The target is a DUF7736 domain-containing protein from Hyphomicrobiales.

Target sequence: MSSPTTKIFPVDAVMSTVTGILVSEAGIGCIYEVLNWMTGESVYTHQIPRISREAAPVLIALYPDMQSAIDEASQVNGDNWREWLATWRARYGDEIAVPVMNIAQHERIDPMSELVEMVSPERIVTIGVDKP

Starting binder: SAYAEAAARIARERVGDNVFLDYIPDEENGRLVVIVYMPAPGYSPDRPMRFDPERIRVFDLDFSGSRAAQ

All structures and outcomes here are computed predictions, not measurements.

Q: I'm worried F51→L might wreck binding. Should I be?

A: Yes, binding is predicted to worsen, so the starting design remains the current lead. F51, in a binder loop, rests against target I28, I31 and I48. Leucine adds a backbone hydrogen bond to target G20 but reaches only I28 of that group, suggesting it is too small for this hydrophobic patch.

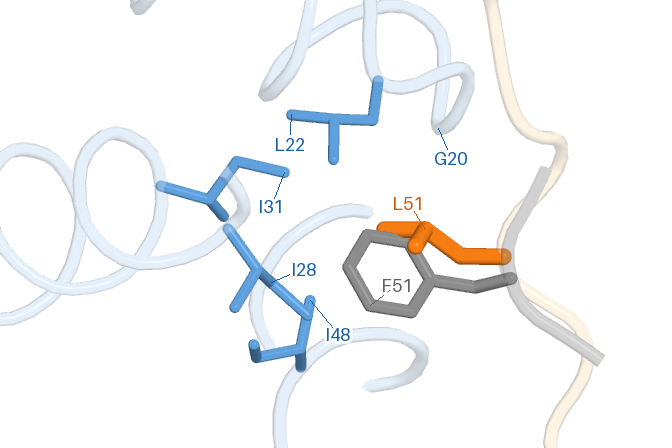
F51→L near target I28, I31 and I48, with the old side chain gray, the new one orange and target residues blue. Dashes in these pictures mark polar contacts in a single prediction; the text counts only contacts that most of the models share.

Q: True or false: D60→I would boost the binder's affinity.

A: True, predicted affinity goes up, and this becomes the current lead. Position 60, on the binder's third strand, keeps its backbone hydrogen bonds to target V125 and I127 and its contact with T126. Isoleucine also reaches target I124, a nonpolar neighbour that probably suits it better than a charged aspartate.

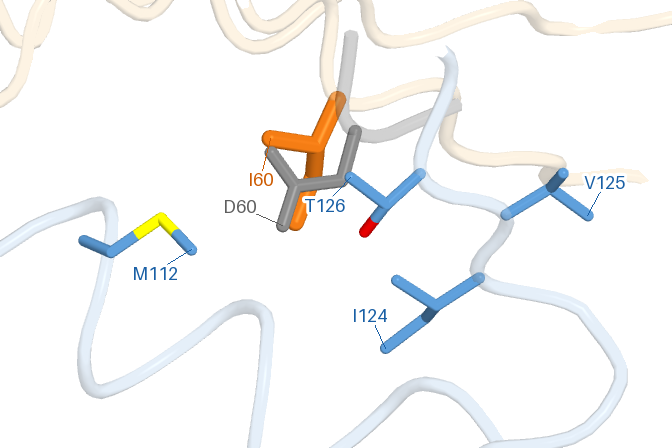
D60→I beside target M112, I124, V125 and T126.

Q: Is binding lost with G65→A?

A: No, predicted binding is preserved, though the edit is not kept. Neither residue makes a lasting target contact from this loop.

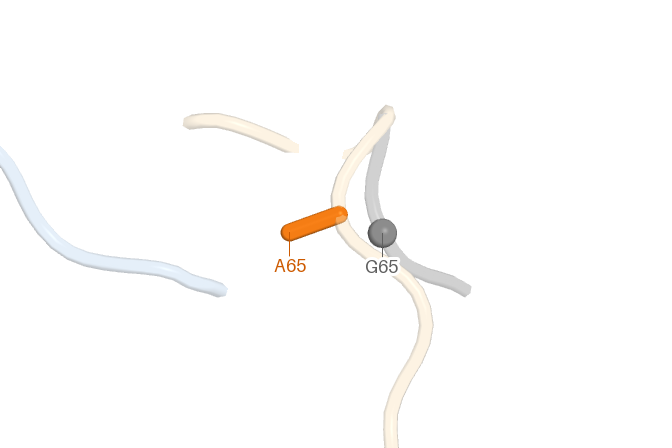
G65→A, with no target residue near enough to draw.

Q: Does P48→R strengthen binding?

A: No, modelled binding stays about the same, and the current lead stands. The loop proline lies against target N77, G78 and W81. Arginine instead touches target I21 and hydrogen-bonds to the backbone of A73, S74 and V76, apparently an even trade.

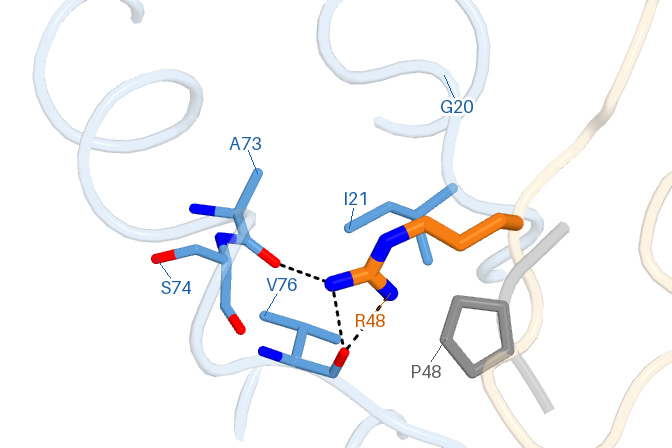
P48→R near target I21, A73, S74 and V76, with the old binder overlaid on the new pose.

Q: Could you tell me whether R57→E weakens or strengthens the binder's grip?

A: It weakens the predicted grip and is dropped. On the third strand, R57 leans on target R123 despite their like charges. Glutamate forms a salt bridge with R123, but binder E54 loses its own bridge to that residue, and binder V58 loses its backbone bond to it. Those losses may outweigh the new attraction.

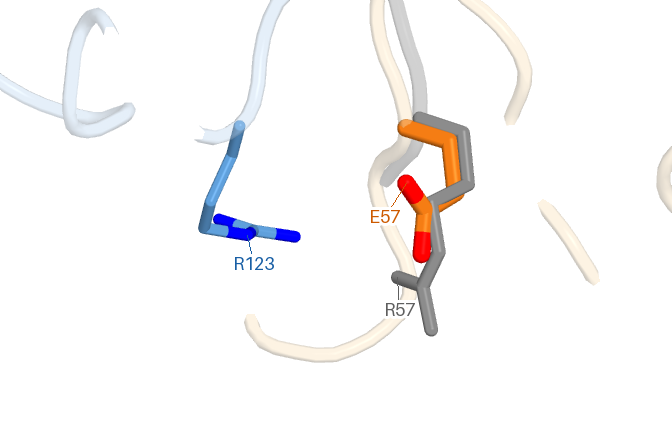
R57→E beside target R123.

Q: Is the F59→V variant a stronger binder than the current lead?

A: No, it is predicted to be equivalent and is set aside. Both residues contact target V125 and I127 from the third strand, so the ring seems dispensable.

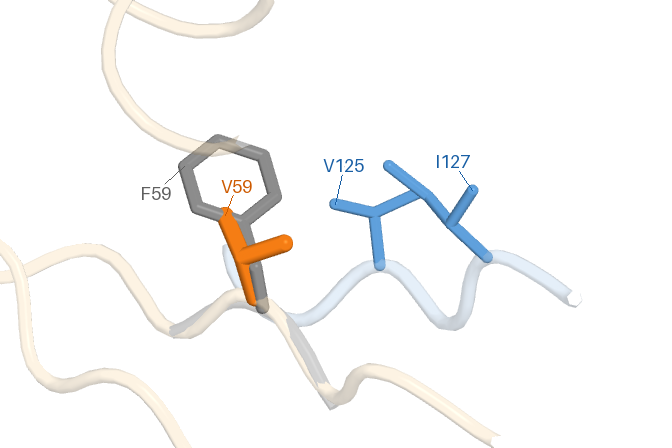
F59→V beside target V125 and I127.

Q: Should I worry that R50→L might wreck binding?

A: Yes, binding is predicted to worsen, so arginine stays. Both loop residues touch target I21, but only arginine hydrogen-bonds to the backbone of target A73 and V76. A leucine side chain cannot donate such bonds, which likely explains the decline.

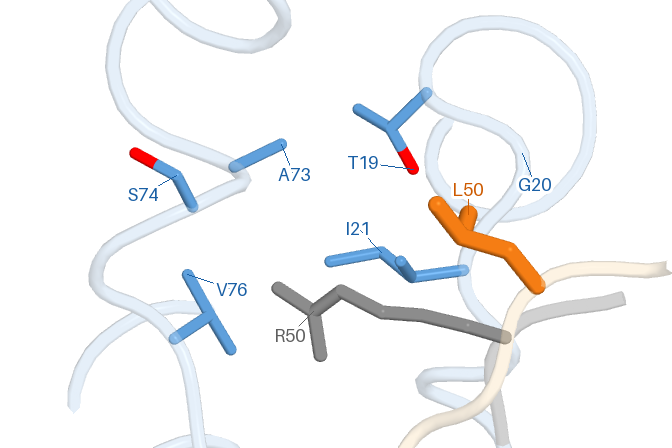
R50→L near target I21, A73 and V76.

Q: True or false: P53→Y would raise affinity.

A: False; predicted affinity falls sharply, and the edit is discarded. The loop proline only grazes target M118, whereas tyrosine settles against target P49, which binder F51 no longer contacts. Replacing a compact, rigid residue with a bulky one may disturb the loop, though the contacts alone don't explain so large a drop.

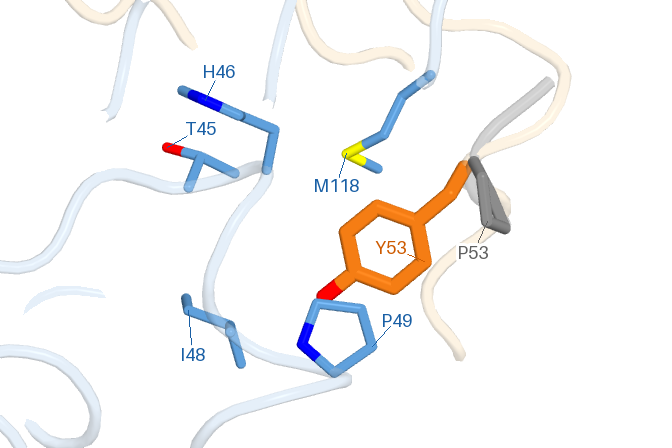
P53→Y near target H46, P49 and M118.

Q: Is binding lost with P48→R/R57→L/F63→W?

A: No, computed binding holds level, and the current lead is unchanged. R48 again exchanges proline's contacts for target I21 and hydrogen bonds to the target backbone. On the third strand, L57 still touches target R123, without the like charge, and loop residue W63 keeps phenylalanine's contacts with target V129, K131 and P132. Individual effects could be small or could cancel.

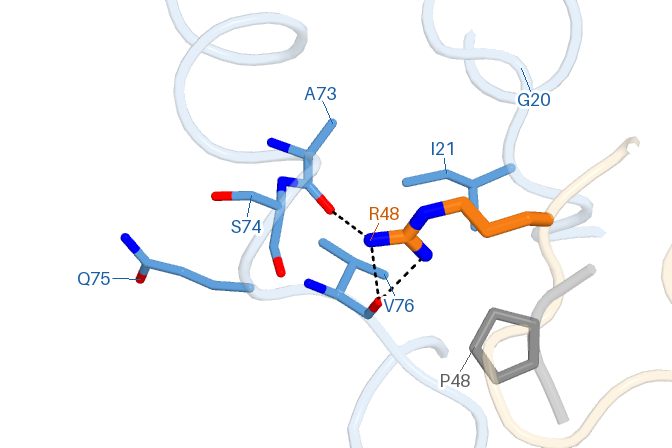
P48→R near target I21, A73, S74 and V76, with the old binder overlaid on the new pose.

Q: Does I24→A strengthen binding?

A: No, predicted binding is about the same, and isoleucine stays. From the first strand, I24 contacts target Y44 and P111, while alanine contacts Y44 and M112. A small nonpolar side chain appears sufficient.

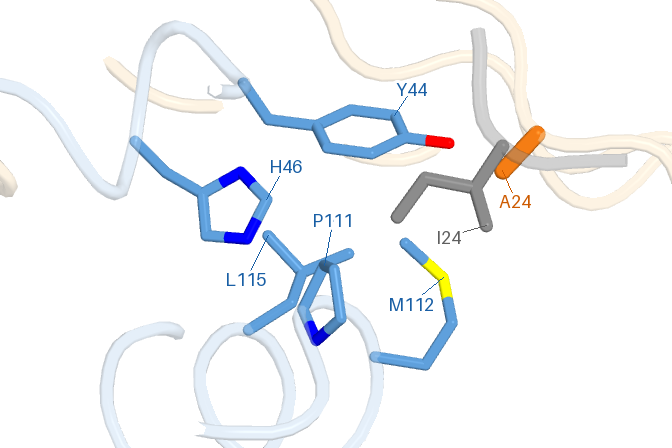
I24→A near target Y44, P111 and M112.

Q: Would you say I60→L weakens or strengthens the grip?

A: It weakens the modelled grip and is not kept. Leucine retains the contacts with target I124 and T126 and the backbone pairing, although binder I35 loses target Y44. The contacts say little, but isoleucine branches at its beta carbon, which favors a strand conformation and may matter here.

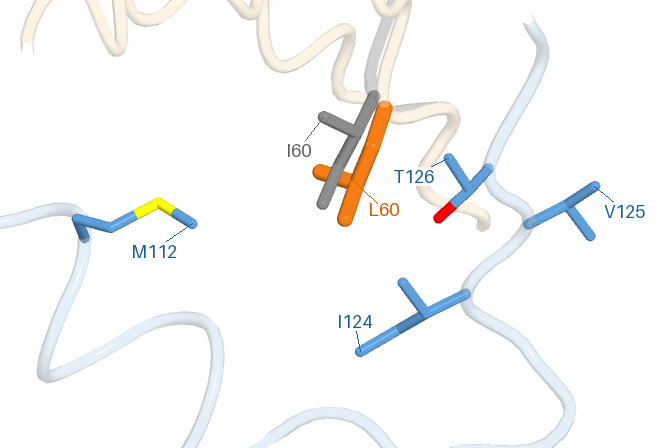
I60→L beside target M112, I124, V125 and T126.

Q: Is the R67→Q variant a stronger binder than the current lead?

A: No, it is computed to be equivalent and is left behind. Neither side chain holds a steady target contact from this loop near the binder's end.

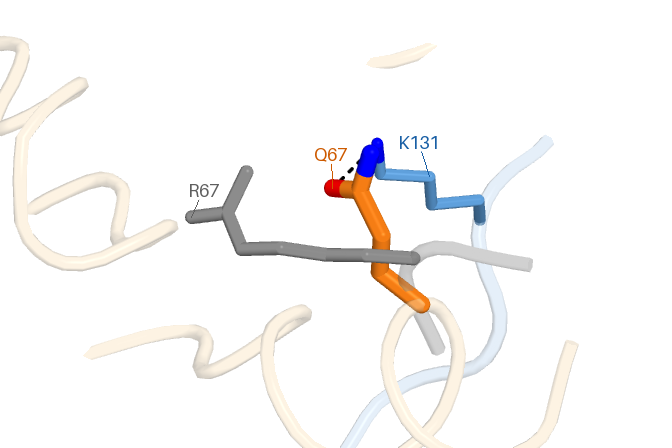
R67→Q with target K131.

Q: I'm worried L61→I might wreck binding. Should I be?

A: No, it is predicted to enhance binding, and it joins D60→I in the current lead. Both side chains contact target I127 and V129 from the third strand, but binder I10, on the helix, now also reaches target I127. Beta branching may steady the strand and improve the packing around it.

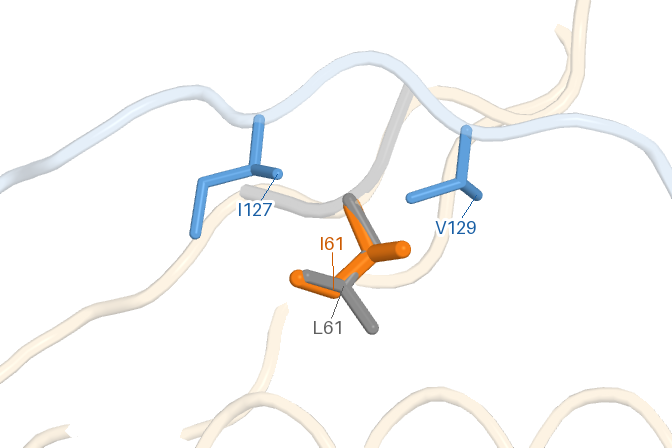
L61→I beside target I127 and V129.

Q: True or false: G65→A would boost the affinity of this new lead.

A: False; expected affinity stays level, so glycine remains. Either loop residue merely brushes target V129, leaving the added methyl little to do.

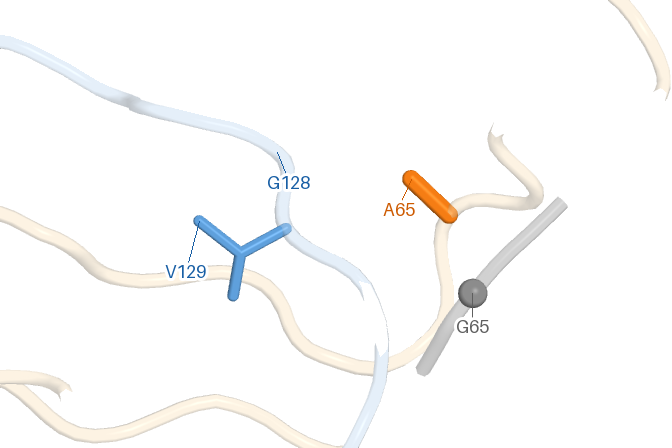
G65→A near target G128 and V129.

Q: Is binding lost with Y37→N/R47→G/M49→F?

A: No, predicted binding improves, and all three edits enter the current lead. On the second strand, Y37 hardly reaches target T45, whereas asparagine hydrogen-bonds to it. Loop position 47 only skims target L22, G78 and W81, before and after. F49 keeps methionine's backbone bond to target L22 but loses the packing against it, while binder F20 gains that contact. Binder D22 also trades a hydrogen bond with target T45 for one with Y32. The rearranged polar contacts may help, but no single edit can be credited.

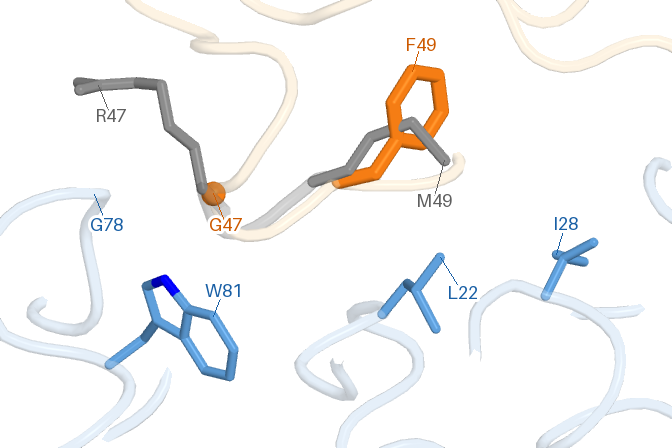
M49→F and R47→G near target L22, I28, G78 and W81.

Q: Does D52→V strengthen binding?

A: No, computed binding hardly moves, and aspartate stays. Charged or nonpolar, this loop residue makes only glancing contact with target P49.

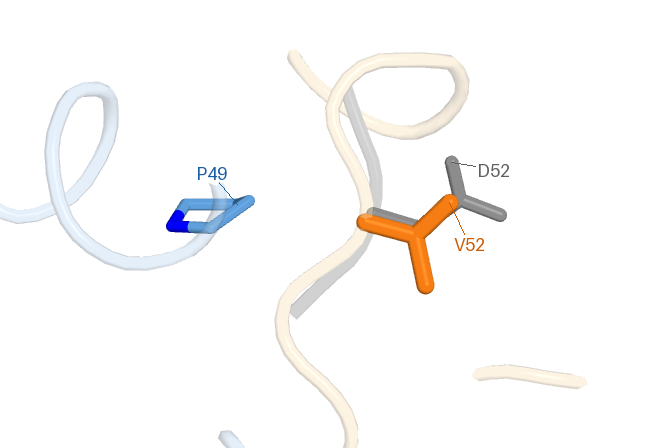
D52→V near target P49.

Q: Could you advise me whether I10→R/R55→F/F59→G weakens or strengthens the grip?

A: It greatly weakens the predicted grip, and the edits are rejected. Beforehand, helix residue I10 contacts target I127 and V129, loop residue R55 grazes target R123, and strand residue F59 covers target V125 and I127. The variant cannot be placed reliably on the target, so its contacts are unknown. A charge in a hydrophobic cluster and a flexible glycine in the pairing strand are plausible causes, but neither is tested alone.

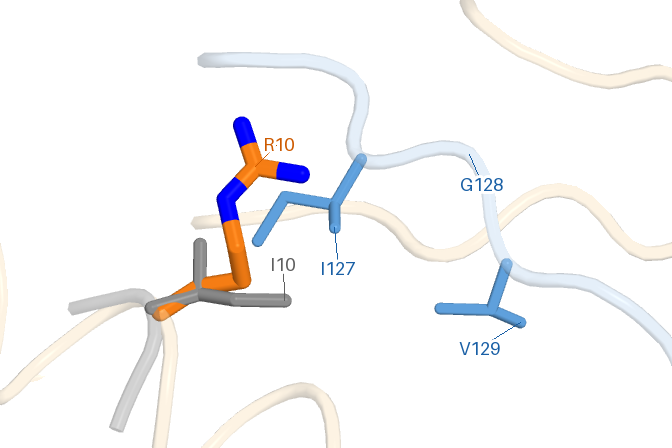
I10→R near target I127, G128 and V129.

The best design overall carries Y37→N/R47→G/M49→F/D60→I/L61→I and is predicted to bind far better than the start.

Final binder: SAYAEAAARIARERVGDNVFLDYIPDEENGRLVVIVNMPAPGYSPDGPFRFDPERIRVFIIDFSGSRAAQ

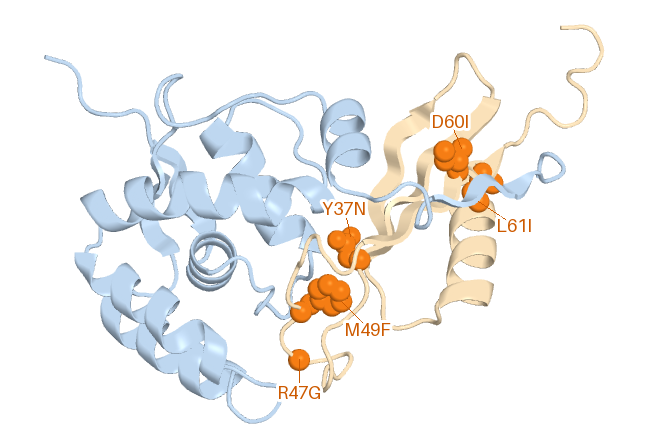
The final complex, with the target pale blue, the binder pale orange and side chains that differ from the start as orange spheres.

The predictions favor a binder whose third strand pairs, through the backbone of positions 58, 60 and 62, with target R123 to V129. Beta-branched hydrophobic residues suit this strand: isoleucine outperforms leucine at both 60 and 61, and valine suffices at 59. Binder I10 and F63 add nonpolar cover around target V129, while V33 and I35 meet target M112 and L115.

In the binder loop before that strand, the models prefer a hydrogen-bonding arginine at 50, a large hydrophobic phenylalanine at 51 and a compact proline at 53. They also favor N37, bonded to target T45, in combination with G47 and F49. The edits tried at binder positions 24, 48, 52, 65 and 67 make little predicted difference.

The predictions argue against leucine at binder position 50 or 51, tyrosine at 53 and the combination I10→R/R55→F/F59→G. They also disfavor glutamate at 57, where a new salt bridge to target R123 comes with the loss of existing bonds.